The target is a polymerase beta nucleotidyltransferase domain-containing protein from unclassified Candidatus Micrarchaeota, possibly shown here as just one domain. The binder is a 117-residue nanobody, numbered sequentially rather than by an antibody scheme.

Target sequence: MAVKQGKELRALAAKIVPILQAVGVRRAGLFGSYARGDARTDSDVDVLILPPKGFDLLDLGGLVIQLRSVLKKEVDVVTYGSLDSRIKERVLSQEVRII

Starting nanobody: DVQLVESGGGVVQPGGSLRLSCVASGYTGFILDAGWYRQAPGKEREKVAHINFIGDPEYADSAKGRFTISRDESKNTVYLQMNSLRPEDTAAYYCRARFFNGRPGYWGQGTLVTVSS

The site spans the target's opening helical stretch, a patch around Arg36 and Gly37, and the segment from Ser93 to Ile98, which ends in a strand. All structures and binding effects here are computed from modeled interfaces, not measured.

## Round 1: Position 100

With Phe100Met in CDR3, predicted binding comes out stronger than for the starting design. Both side chains touch the target's Gln5, Arg36 and Gly37, but methionine trades Gly6 for Leu9. A flexible, nonpolar chain may reach that leucine more easily than a rigid ring. Met100 carries forward.

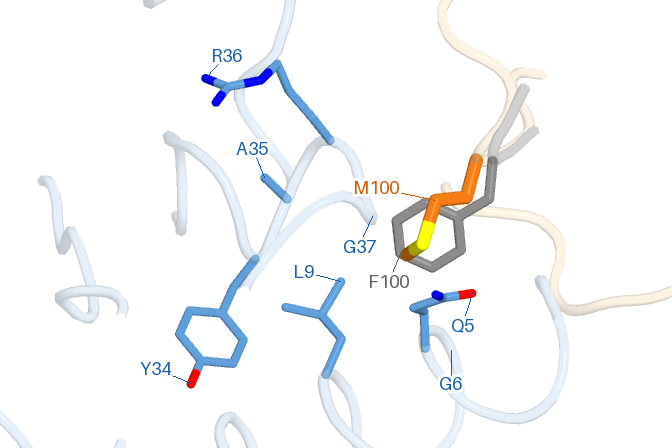
Phe100Met near target Gln5, Leu9 and Arg36, with the old side chain gray, the new one orange and target residues blue. Each close-up shows one of several predicted models, with close polar atoms joined by dashes; the description keeps to bonds found in a majority of the models.

## Round 2: Position 53

Should the binder carry Phe53Tyr in CDR2, its predicted affinity falls sharply. Phenylalanine nestles against the target's Leu9, Arg10 and Val96, while the variant has no reliable modeled placement. That largely greasy spot may not accommodate an added hydroxyl.

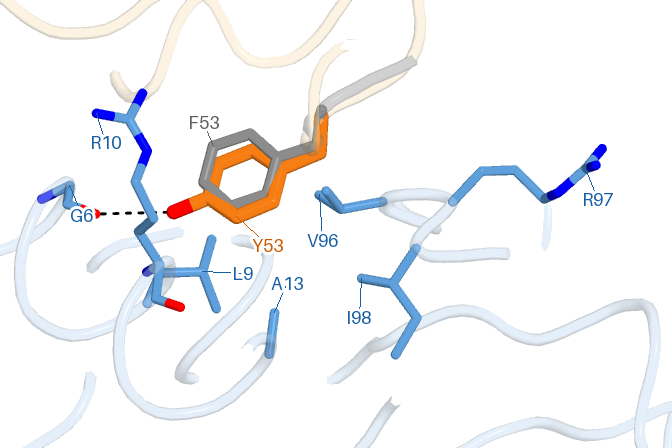
Phe53Tyr beside target Leu9, Arg10 and Val96.

## Round 3: Position 52

If the binder takes on Asn52Arg in CDR2, its engagement is predicted to be impaired. Neutral asparagine rests against the target's Arg97, and arginine puts a second positive charge there, so repulsion is a likely cause. The binder's Phe30 also slips off target Lys7 and Arg10.

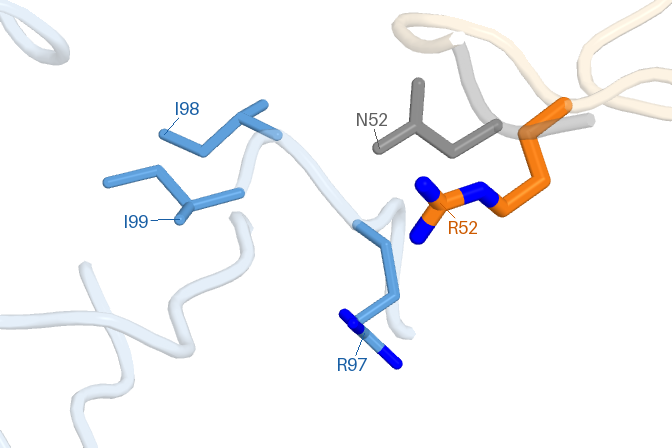
Asn52Arg beside target Arg97 and Ile98.

## Round 4: Positions 30 and 32

The binder with Phe30Leu and Leu32Phe in CDR1 is predicted to badly underperform the best design so far. Phe30 lay along the target's Gly6, Lys7 and Arg10, and Leu32 met Val96. The variant's position is uncertain, and either substitution could be responsible.

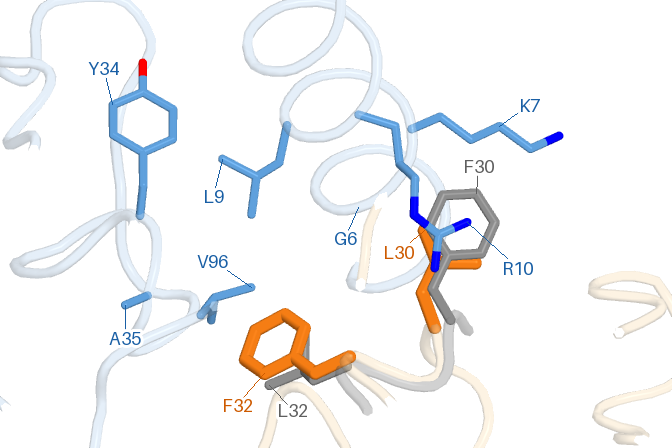
Phe30Leu and Leu32Phe near target Gly6, Arg10 and Val96.

## Round 5: Positions 30 and 32 again

When Phe30Met and Leu32Phe are modeled together, the complex is greatly destabilized. Again, no dependable arrangement emerges. Phe32 might crowd the target's Val96, but both pairs also take Phe30's ring off the helix, so the cause stays open.

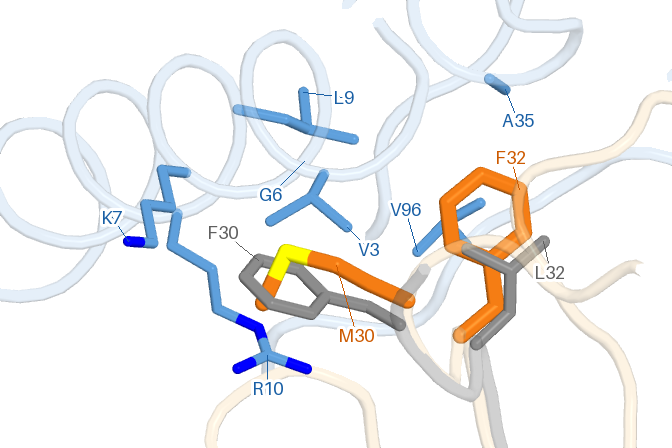
Phe30Met and Leu32Phe near target Gly6, Lys7 and Val96.

## Round 6: Position 98

With Arg98His in CDR3, predicted binding comes out far weaker. Arginine hydrogen-bonds to the backbone of the target's Ser93 and Glu95. The model cannot place the variant with confidence, perhaps because histidine is too short to make those bonds.

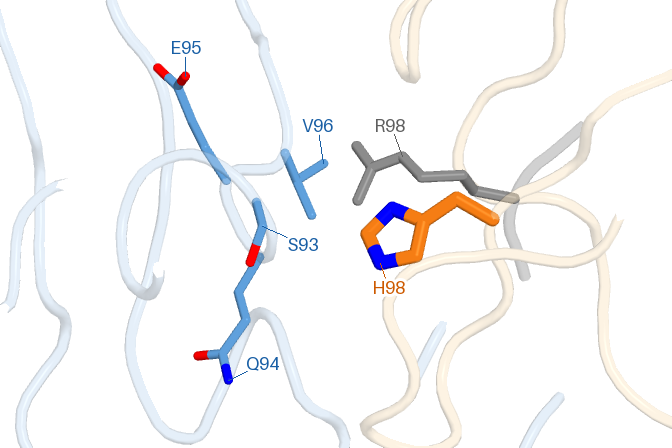
Arg98His beside target Ser93 and Glu95.

## Round 7: Position 100

Should the binder carry Met100Glu, its expected affinity drops steeply. Methionine's contacts with target Gln5, Leu9, Arg36 and Gly37 give way to an uncertain fit. Although Arg36 offers an opposite charge, burying a carboxylate beside Leu9 probably costs too much.

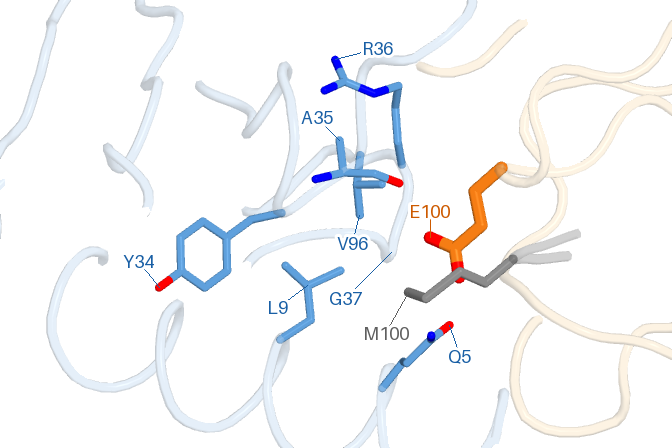
Met100Glu near target Gln5, Leu9 and Arg36.

## Round 8: Positions 28 and 29

If the binder takes on Thr28Asp and Gly29Asn in CDR1, its engagement is predicted to be greatly enhanced. Threonine only grazed the target's Ala2 and Val3. Aspartate hydrogen-bonds to the backbone of Met1, Ala2 and Val3, and rests against Met1 and Ala2. This resembles helix capping, in which a carboxylate accepts bonds from the exposed amides at a helix's start.

Asn29, like the glycine before it, merely brushes Val3, though neither substitution is tested alone. The binder's Phe30 now sits on target Val3 and Gly6, and its Asn52 leaves Arg97. Both substitutions join Met100 in the best design so far.

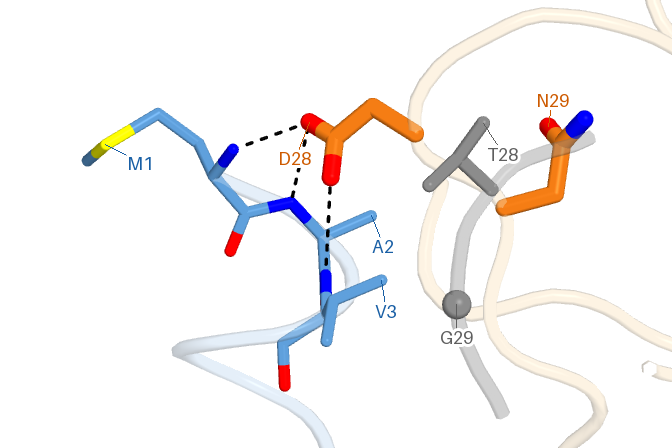
Thr28Asp and Gly29Asn beside target Met1, Ala2 and Val3.

## Round 9: Positions 30 and 101

The binder with Phe30Tyr and Asn101Tyr is predicted to fall far short of the best design so far. Tyr30 keeps the ring's contacts and hydrogen-bonds to target Arg10. Asn101 hardly reached Arg36, whereas Tyr101 meets Met1, Ala2 and Gly37 and bonds to Gln5. The binder's Asp28 loses its bond to Val3, but the contacts otherwise do little to explain the drop.

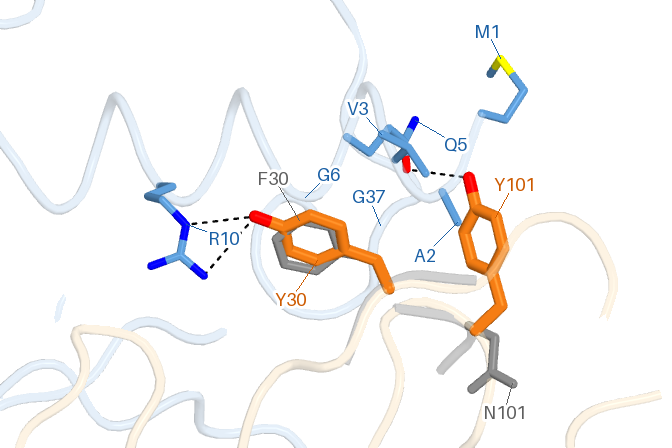
Phe30Tyr and Asn101Tyr near target Ala2, Gln5 and Arg10.

## Round 10: Positions 30 and 53

When Phe30Leu and Phe53Met are modeled, the complex is much less stable. Phe53 had been touching target Leu9, Arg10, Ala13 and Val96, with its backbone bonded to Arg10. The variant has no trustworthy placement, and losing either flat ring could be the reason.

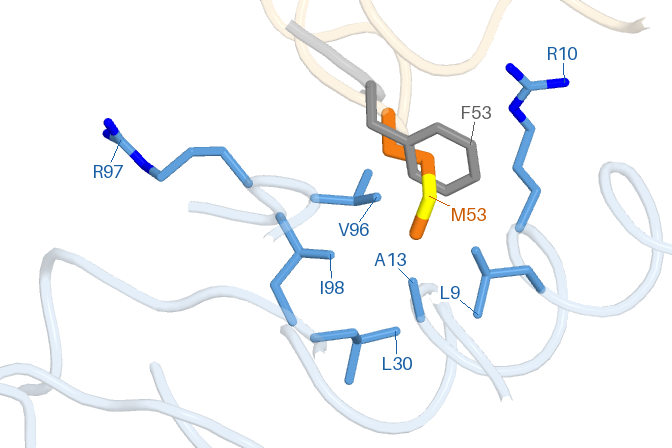
Phe53Met beside target Leu9, Arg10, Ala13 and Val96.

## Round 11: Positions 32 and 98

With Leu32Phe and Arg98Gly, computed binding comes out far weaker. Glycine has no side chain to bond with target Ser93 and Glu95, and phenylalanine adds bulk where leucine met Val96. The resulting geometry is uncertain, and the two effects cannot be separated.

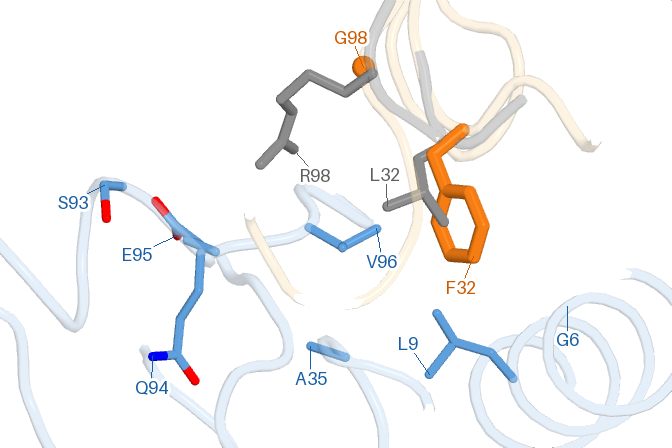
Leu32Phe and Arg98Gly, overlaid on the earlier design's pose, near target Ser93, Glu95 and Val96.

## Round 12: Positions 28 and 30

Should the binder carry Asp28Thr and Phe30Tyr, its predicted affinity falls heavily. Threonine makes no lasting target contact, so the helix cap is gone. Tyr30 bonds to target Arg10, and the binder's Glu58 forms a salt bridge with Arg97, without making up the difference. The lost cap is a plausible cause, though Tyr30 may contribute.

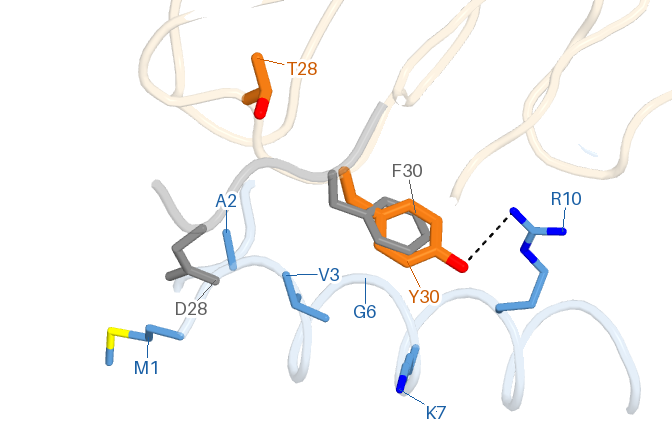
Asp28Thr and Phe30Tyr near target Met1, Val3 and Arg10.

## Round 13: Positions 53 and 54

If the binder takes on Phe53Trp and Ile54Val, its engagement will likely be severely impaired, the model predicts. Tryptophan enlarges the ring between target Leu9 and Val96, while valine shortens the side chain that met Ile98. The model settles on no clear arrangement.

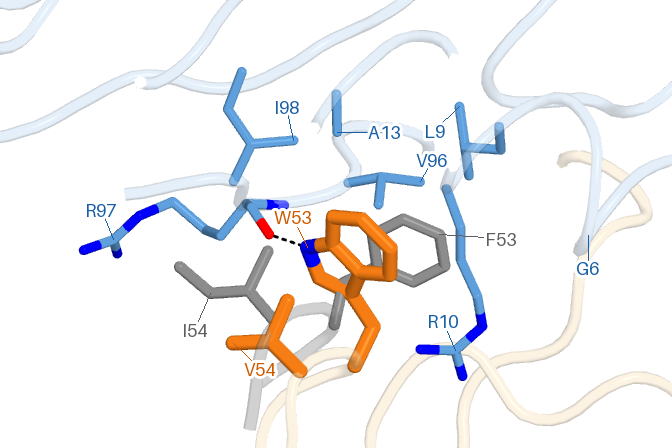
Phe53Trp and Ile54Val near target Leu9, Val96 and Ile98.

## Round 14: Positions 28 and 101

The binder with Asp28Ser and Asn101Ser is expected to bind far less well than the best design so far. Ser28 holds only target Met1, through a backbone-to-backbone bond and close contact. Ser101 gains bonds to the backbone of Ala35 and Arg36. These apparently cannot replace the cap, though the pairing leaves the cause unproven.

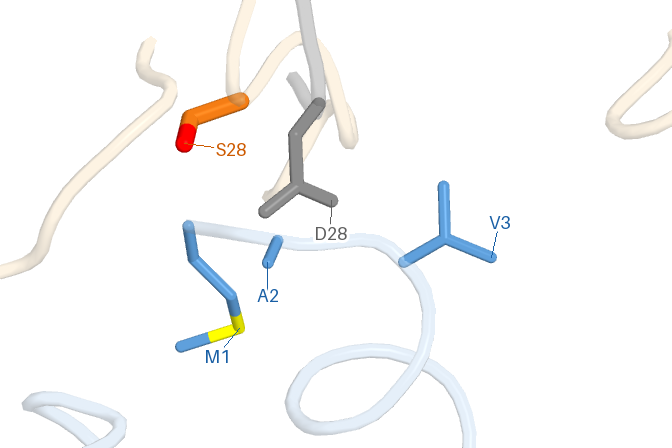
Asp28Ser beside target Met1, Ala2 and Val3.

## Round 15: Position 53

When Phe53Trp is modeled alone, the complex is strongly destabilized, so this substitution does harm even without Ile54Val. The binder again lacks a convincing placement. As with tyrosine, the space by target Leu9 and Val96 seems unable to take more than phenylalanine.

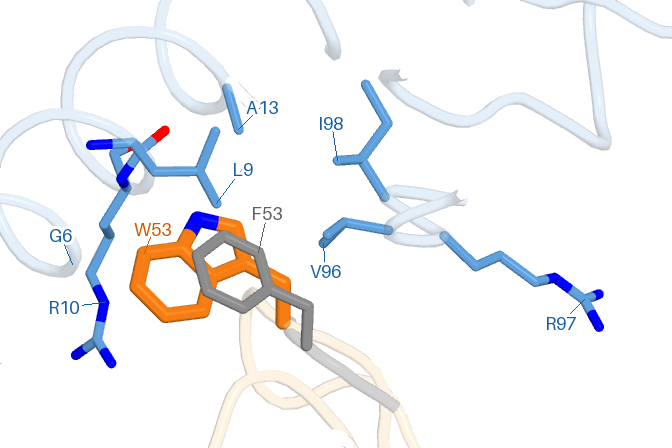
Phe53Trp beside target Leu9, Ala13 and Val96.

## Round 16: Position 30

With Phe30Asn, predicted binding comes out much weaker. The ring's contacts with target Val3 and Gly6 disappear, and asparagine bonds to Ala2's backbone instead. The binder's Asp28 loses its own bonds to Ala2 and Val3, suggesting that Phe30 helps position the cap.

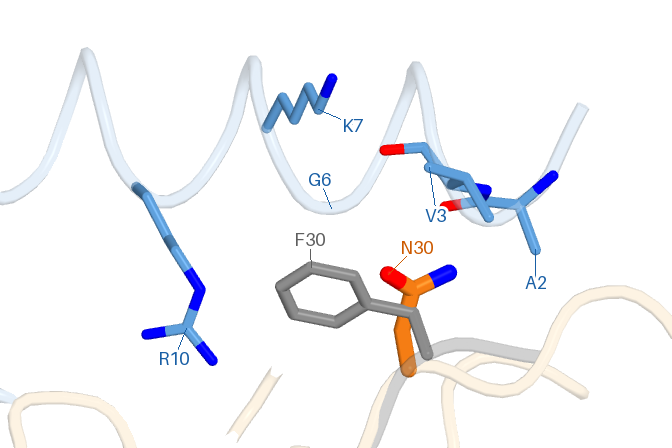
Phe30Asn near target Ala2, Val3 and Gly6.

## Round 17: Position 30 again

Should the binder carry Phe30Ile, its computed affinity drops sharply. Isoleucine still touches target Val3 and Gly6, yet the binder's Asp28 loses the same bonds as with asparagine. Being nonpolar seems insufficient here, and the ring's shape may be what holds the loop in place.

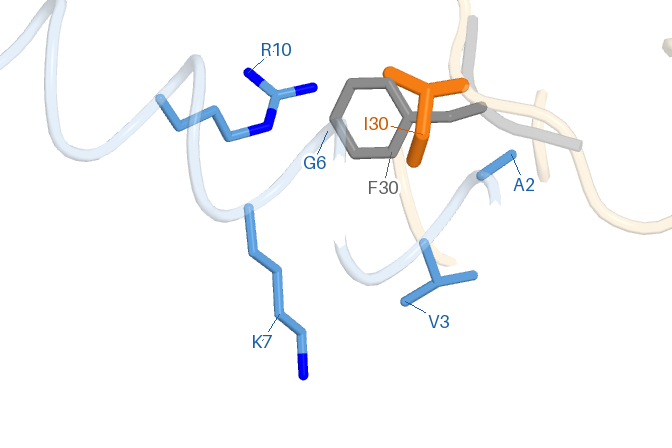
Phe30Ile near target Val3 and Gly6.

## What this target wants

The best design overall comes from round 8 and carries Thr28Asp, Gly29Asn and Phe100Met. It is predicted to bind far better than the start, with a confidently modeled interface.

Final nanobody: DVQLVESGGGVVQPGGSLRLSCVASGYDNFILDAGWYRQAPGKEREKVAHINFIGDPEYADSAKGRFTISRDESKNTVYLQMNSLRPEDTAAYYCRARFMNGRPGYWGQGTLVTVSS

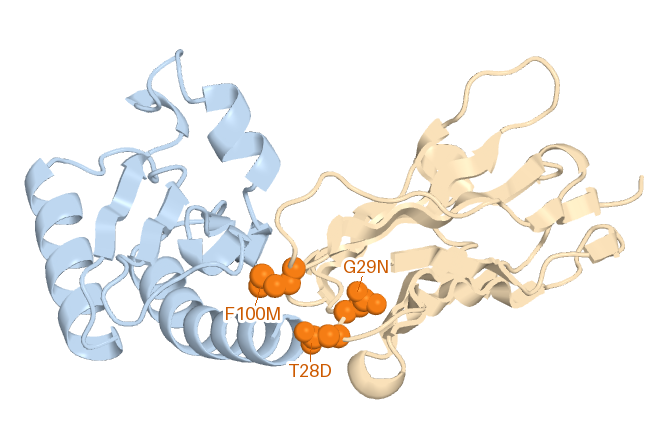
The final complex, with the target pale blue, the binder pale orange and the side chains at binder positions 28, 29 and 100 as orange spheres.

The predictions favor a binder that caps the target's first helix with Asp28, carried alongside Asn29 and apparently supported by Phe30's ring on Val3 and Gly6. They favor phenylalanine at binder position 53 and flexible, nonpolar methionine at 100, both against target Leu9, with Arg98 reaching the backbone of Ser93 and Glu95. The binder's Leu32 and Ile54 add nonpolar contacts with Val96 and Ile98, and its Glu73 pairs with Arg10, although none of these is tested alone.

The predictions disfavor larger rings at binder position 53, a negative charge at 100, a shorter side chain at 98 and a positive charge at 52, facing target Arg97. Above all, they warn against trading the helix cap for contacts elsewhere: every variant seen to loosen it is predicted to bind much worse, even with new hydrogen bonds.